# Editing a nanobody against a bacterial 4VR domain protein

The target is a bacterial 4-vinyl reductase (4VR) domain-containing protein.

Target sequence: MVDVDILLIAFVDTIEGVKNLIGERGAGAVLRDAGRHSGPKLLESLIGKLPEEVDKDTALRRTVAILKELGFADEINYEDNRIVIKNDVFTEAVREDVNVQTPVVYFLAGLVEGFVQFMSNDKVVLKPVKAQKGYVELEVNP

Starting nanobody, numbered sequentially along the chain: QVQLQESGGGLVQPGGSLRLSCAASGTTFSILGLGWYRQAPGKERELVASILKSGLAFYAESVEGRFTISRDNVKNTLYLQMNSLKPEDTAMYYCRDQLTGSWGQGTQVTVSS

Predicted structure:
Amino acid sequence: MVDVDILLIAFVDTIEGVKNLIGERGAGAVLRDAGRHSGPKLLESLIGKLPEEVDKDTALRRTVAILKELGFADEINYEDNRIVIKNDVFTEAVREDVNVQTPVVYFLAGLVEGFVQFMSNDKVVLKPVKAQKGYVELEVNP
Amino acid sequence: QVQLQESGGGLVQPGGSLRLSCAASGTTFSILGLGWYRQAPGKERELVASILKSGLAFYAESVEGRFTISRDNVKNTLYLQMNSLKPEDTAMYYCRDQLTGSWGQGTQVTVSS
């Protein structure tokens, strides 16, 4: 069984390869799209598809609870139209400094967007407004 | 390959209760999510309740407040406590390992006078 840390490093280094091919903004766009598409598939494989859709706020609160349950970060909170993520596994695995342009931050944003769309059939936009290793803030529908 | 076996179904009067069980043989459940589905005659199979490893649970509106999903990770068993049963709950009930997509054979629940 491969170590989770090795898989995380391989994932983040793959993103570096994408960044080297198409630039930082291009890589960010690719990762956001990947998150948006991965989210519904992952969530269906985790909890299945319930018959009823919920409103966006309920979907965001459930998304936060599920990501916390899965161990993506030590703390994930949704308050005041922001999601604050502390000690997440992805930014912690980045070799370089992390900022709001770092592509893996957009994978996180896309994943949240995908989860919400799966549960509510609504679209939200998450904008990274602060990012560093182990700390990400996403603004909901800025 | 996991084999899933449901039990605990039967005939019960409206307002009654049943407890369904689902046991895995061969291997353990996946570590992620488990679910109970039901299929009434002429209808598609639908998710009734889902539960993650820690016990975080989600319910269809039609059963919320009446049904409780739970899991025993030591015994490798999934449960569905069904209270205040209604004729509309009549269906074949299936457990599912959400990650692998494995299904059991089902257990019939019939709610009738």

All structures and binding effects described here are computed, not measured.

## The hydrophobic side chains of CDR2

The first variant, Leu56→Phe in the nanobody's CDR2 loop, scores below the starting sequence, which remains the working design. Leucine rests against Ala65 on a target helix. Phenylalanine keeps that contact and also reaches the target's Glu69, so touching more residues is not enough: a rigid ring may simply fit this spot less well.

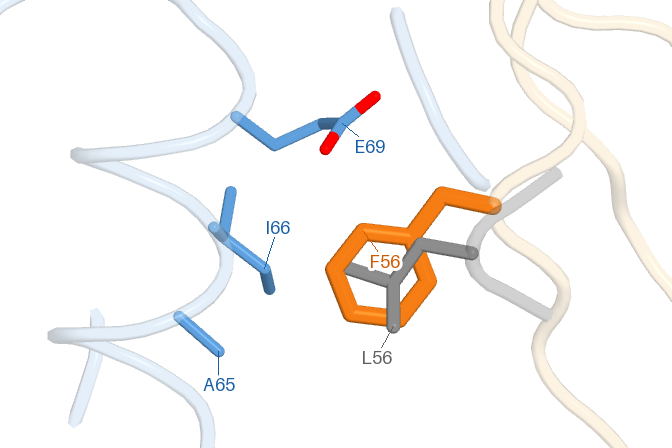
Leu56→Phe beside target Ala65, Ile66 and Glu69, with the old side chain in gray, the new one in orange and target residues in blue. Each close-up shows one of several predicted models, with close polar atoms joined by dashes; only those that persist from model to model count as bonds in the text.

Phe58→His, also in CDR2, is predicted to impair binding severely. The phenylalanine lies against the target's Ile47, Arg62 and Ile66, whereas the histidine variant cannot be placed reliably on the target. A smaller, more polar ring is probably a poor partner for two isoleucines.

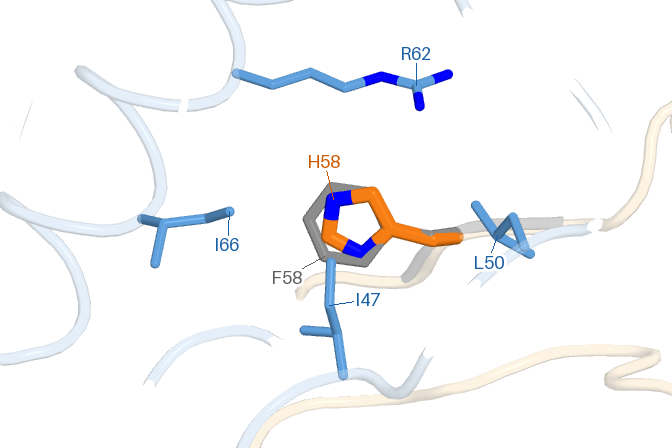
Phe58→His laid onto the working design's pose, with target Ile47, Leu50, Arg62 and Ile66.

With Phe58→Leu, the nanobody scores far below the working design, and its position on the target is again uncertain. Leucine is hydrophobic, so polarity cannot be the whole explanation at this site. The broad, flat face of phenylalanine probably matters too.

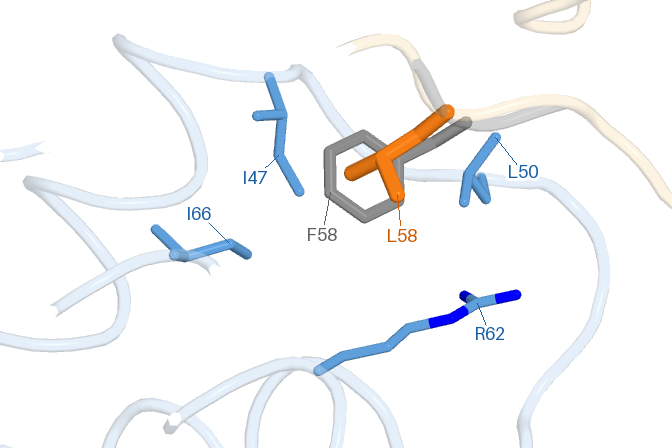
Phe58→Leu near target Ile47, Leu50, Arg62 and Ile66.

Leu52→His is predicted to impair binding greatly. This CDR2 leucine touches the target's Leu46, Ile47 and Glu69, and histidine yields no dependable model of the complex. Burying its polar nitrogens against the two hydrophobic residues is likely to be costly.

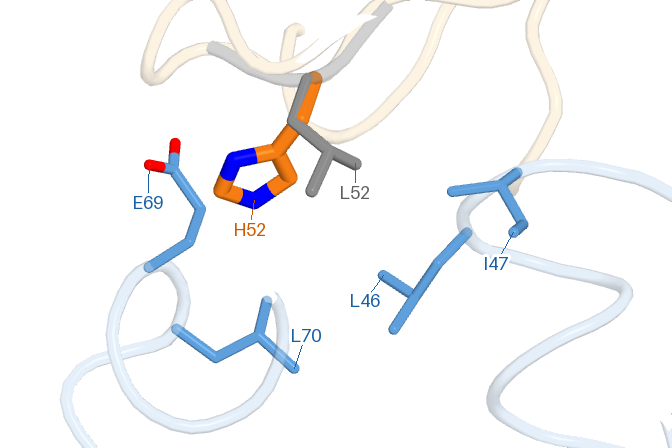
Leu52→His laid onto the working design's pose, with target Leu46, Ile47, Glu69 and Leu70.

Leu56→Ile scores below the working design. Leucine's contact with target Ala65 gives way to an uncertain binding arrangement. The two side chains are isomers, but isoleucine branches closer to the backbone, which suggests that shape matters here as well as hydrophobicity.

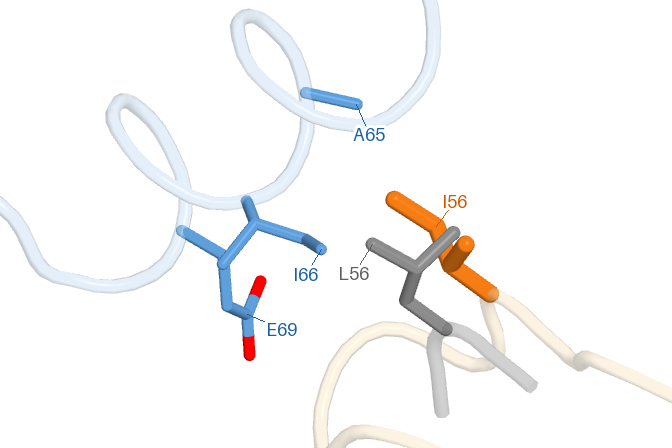
Leu56→Ile beside target Ala65, Ile66 and Glu69.

## The CDR2 turn and the target's Glu69

Ser54→Lys is predicted to improve binding, and it becomes part of the working design. Serine hydrogen-bonds to the target's Glu69 through both its backbone and its side chain. Lysine keeps the backbone bond and lays its long side chain against the glutamate. Nearby, the nanobody's Gly55 gains a backbone hydrogen bond to Glu69, and its Leu56 now touches that residue too.

The gain may therefore come from the whole turn settling more closely around Glu69. Lysine's positive charge should also suit an acidic neighbor, although no salt bridge appears in the model.

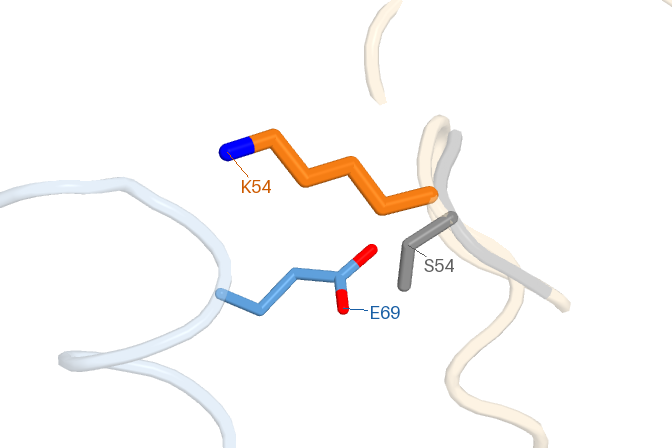
Ser54→Lys next to target Glu69.

Made alongside Lys54, Leu56→Tyr scores far below the working design. Leucine by now contacts the target's Ala65, Ile66 and Glu69, while tyrosine keeps only Ala65 and Glu69. Together with the phenylalanine and isoleucine variants, this suggests that leucine's particular shape fits best against the helix.

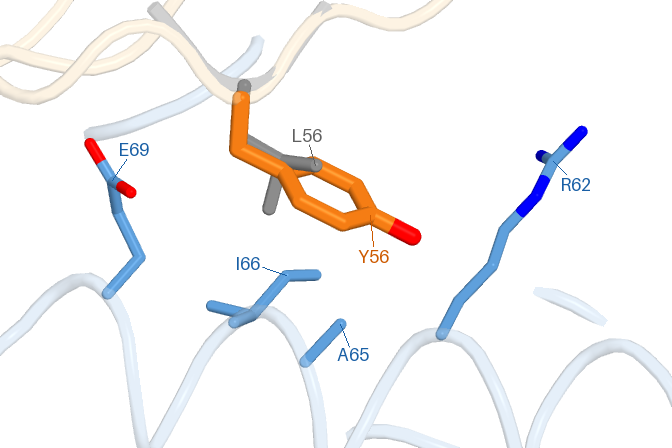
Leu56→Tyr among target Arg62, Ala65, Ile66 and Glu69.

Gly55→Arg is predicted to impair binding. Glycine's backbone hydrogen bond to target Glu69 disappears, arginine hardly reaches that residue, and the nanobody's Lys54 loses both its bond and its packing there. In exchange, the nanobody's Lys53 touches Glu69 and hydrogen-bonds to its backbone, and Leu52 meets the target's Leu70.

The turn seems to have shifted, perhaps because it relies on a backbone shape that glycine adopts most easily. Adding a positive charge near Glu69 is not sufficient by itself.

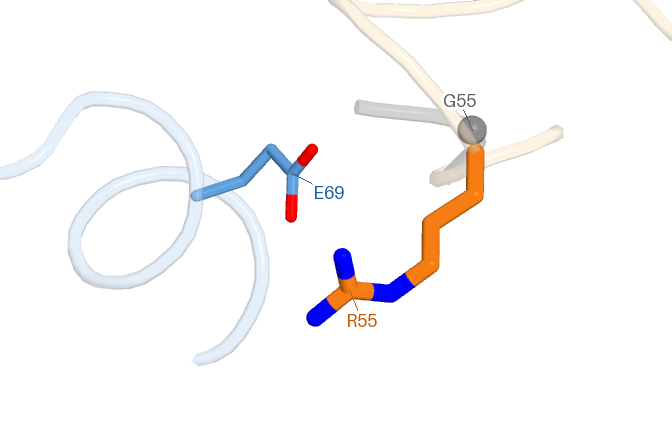
Gly55→Arg near target Glu69.

## CDR1

Ile31→Leu scores above the working design and is carried forward with Lys54. Neither side chain makes lasting contact with the target, so the contacts do not explain the gain. One possibility is an indirect effect on the CDR1 loop, where the neighboring Leu32 rests on the target's Leu46.

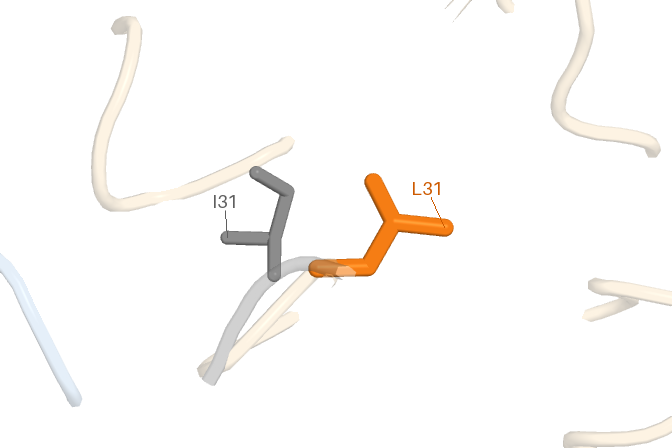
Ile31→Leu, with no target residue close enough to be drawn.

## CDR2 around the target's Ile47 and Leu50

Phe58→Asp is predicted to impair binding sharply. Where phenylalanine covers the target's Ile47, Arg62 and Ile66, aspartate leaves the nanobody without a reliable placement. It could in principle pair with Arg62, but a short, charged side chain probably cannot replace the ring's packing against the isoleucines.

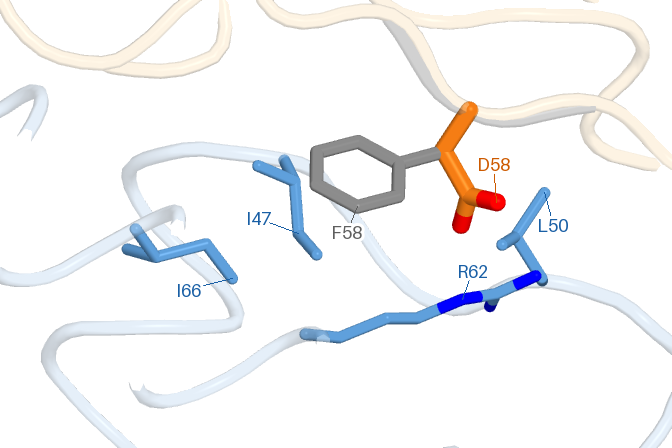
Phe58→Asp laid onto the working design's pose, with target Ile47, Leu50, Arg62 and Ile66.

The Leu52→Gln variant scores far below the working design. At this stage the leucine sits among the target's Leu46, Ile47, Ile66 and Glu69, and with glutamine the modelled complex becomes uncertain. Glutamine is close to leucine in size but, like histidine, polar, so the likeliest reading is that this site needs a nonpolar occupant.

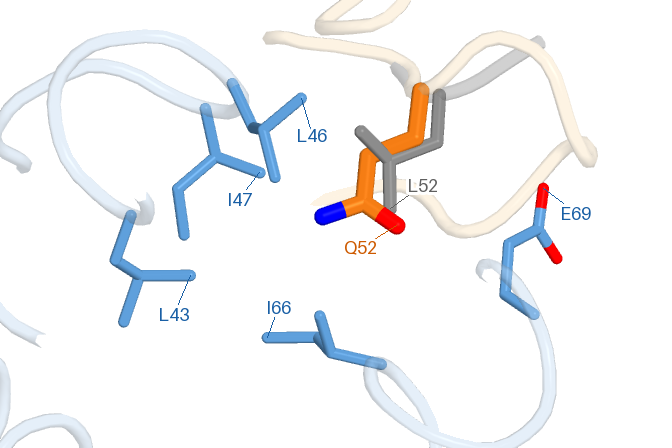
Leu52→Gln laid onto the working design's pose, with target Leu43, Leu46, Ile47, Ile66 and Glu69.

For Phe58→Arg, the score is also far below that of the working design, and no trustworthy arrangement emerges. Arginine would bring a positive charge to a site bounded by the target's Ile47, Ile66 and similarly charged Arg62. Histidine, leucine, aspartate and arginine differ widely, but all lack a large nonpolar ring, which is probably what the site requires.

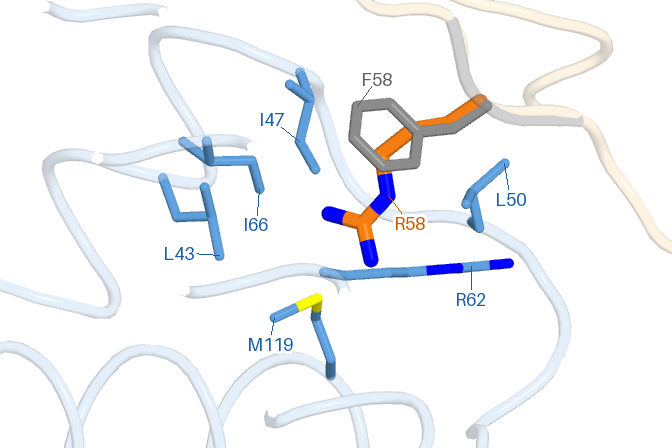
Phe58→Arg laid onto the working design's pose, with target Leu43, Ile47, Leu50, Arg62, Ile66 and Met119.

Tyr59→Trp scores about level with the working design, which keeps its tyrosine. Both rings only graze the target's Leu50. Although it is next in sequence to the nanobody's Phe58, this position seems to contribute little to the interface.

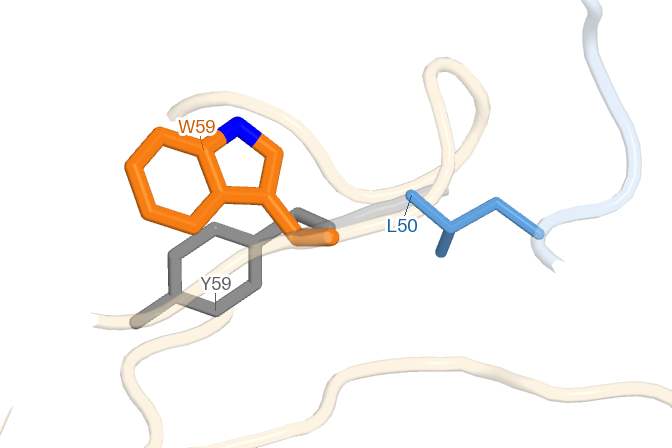
Tyr59→Trp near target Leu50.

## Position 55 in the CDR2 turn

Gly55→Ser is predicted to impair binding. Serine preserves the backbone hydrogen bond to target Glu69, and the nanobody's Lys53 gains a contact with the target's Leu70. Since no contact is lost, the cost may lie within the turn, where even a small side chain could strain a conformation that suits glycine.

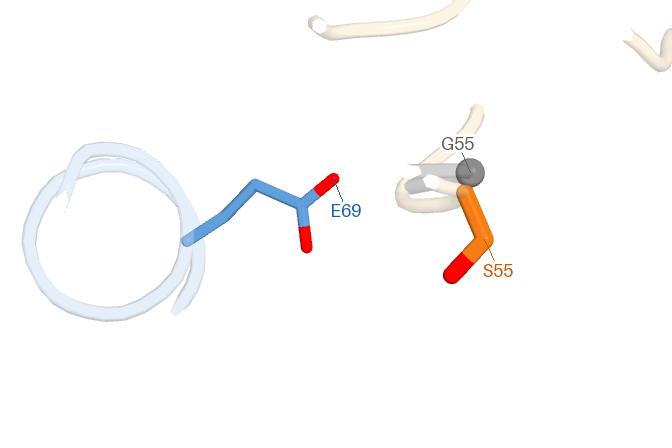
Gly55→Ser next to target Glu69.

Gly55→Tyr scores below the working design. Tyrosine only brushes target Glu69, losing glycine's backbone bond, and the nanobody's Lys54 also lets go of that residue. As with arginine, the nanobody's Lys53 takes over by touching Glu69 and bonding to its backbone, while Leu52 reaches the target's Leu70. Two very different large side chains cause the same rearrangement, which points to the loss of glycine as the shared problem.

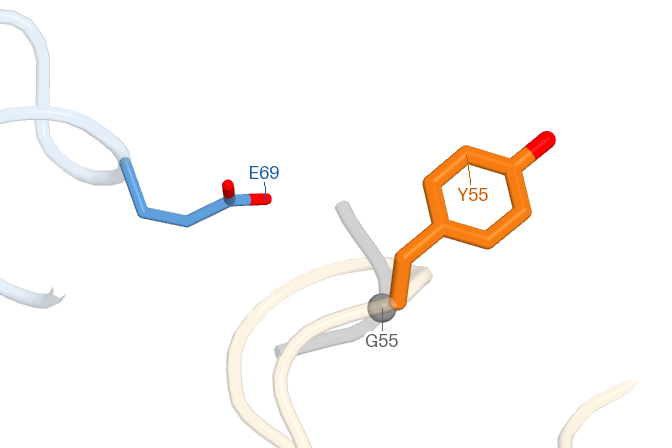
Gly55→Tyr near target Glu69.

## The interface as a whole

The best design combines Ile31→Leu/Ser54→Lys. It scores far above the starting nanobody, and its interface is predicted with confidence.

Final sequence: QVQLQESGGGLVQPGGSLRLSCAASGTTFSLLGLGWYRQAPGKERELVASILKKGLAFYAESVEGRFTISRDNVKNTLYLQMNSLKPEDTAMYYCRDQLTGSWGQGTQVTVSS

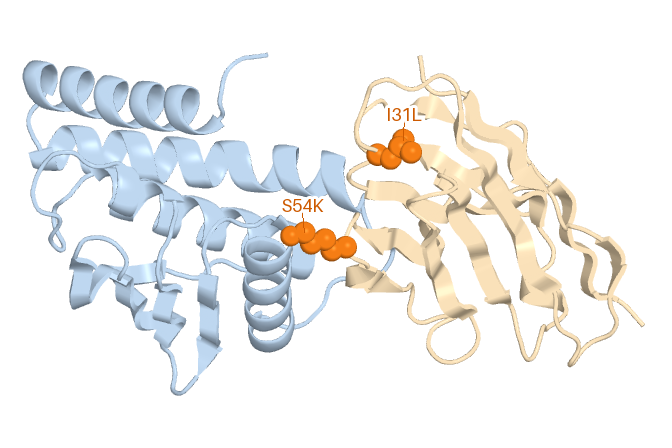
The final complex, with the target in pale blue, the nanobody in pale orange and the side chains that differ from the start as orange spheres.

The predictions favor a binder that covers the target's hydrophobic Leu46, Ile47 and Ile66 with well-fitted nonpolar side chains. In this nanobody, that means phenylalanine at 58 and leucine at 52, with leucine at 56 against the target's Ala65, Ile66 and Glu69. They also favor a turn of Lys54 and Gly55 that offers backbone hydrogen bonds to the target's Glu69. Leucine is preferred to isoleucine at nanobody position 31, despite making no steady contact.

Other contacts persist from the starting design, but no edit tests their importance. The nanobody's Ser50 and Gln98 hydrogen-bond to the backbone of target Ile47, its Leu99 pairs backbone to backbone with Ser45, and its Leu32 touches Leu46. Its Leu47, Ala60 and Glu61 lie along the target loop from Gly48 to Glu52, where Glu61 makes a backbone hydrogen bond to Glu52 despite their like charges.

The changes to avoid in the nanobody, according to the predictions, are polar residues at 52, polar, charged or smaller aliphatic residues at 58, aromatic rings or isoleucine at 56, and replacement of the glycine at 55.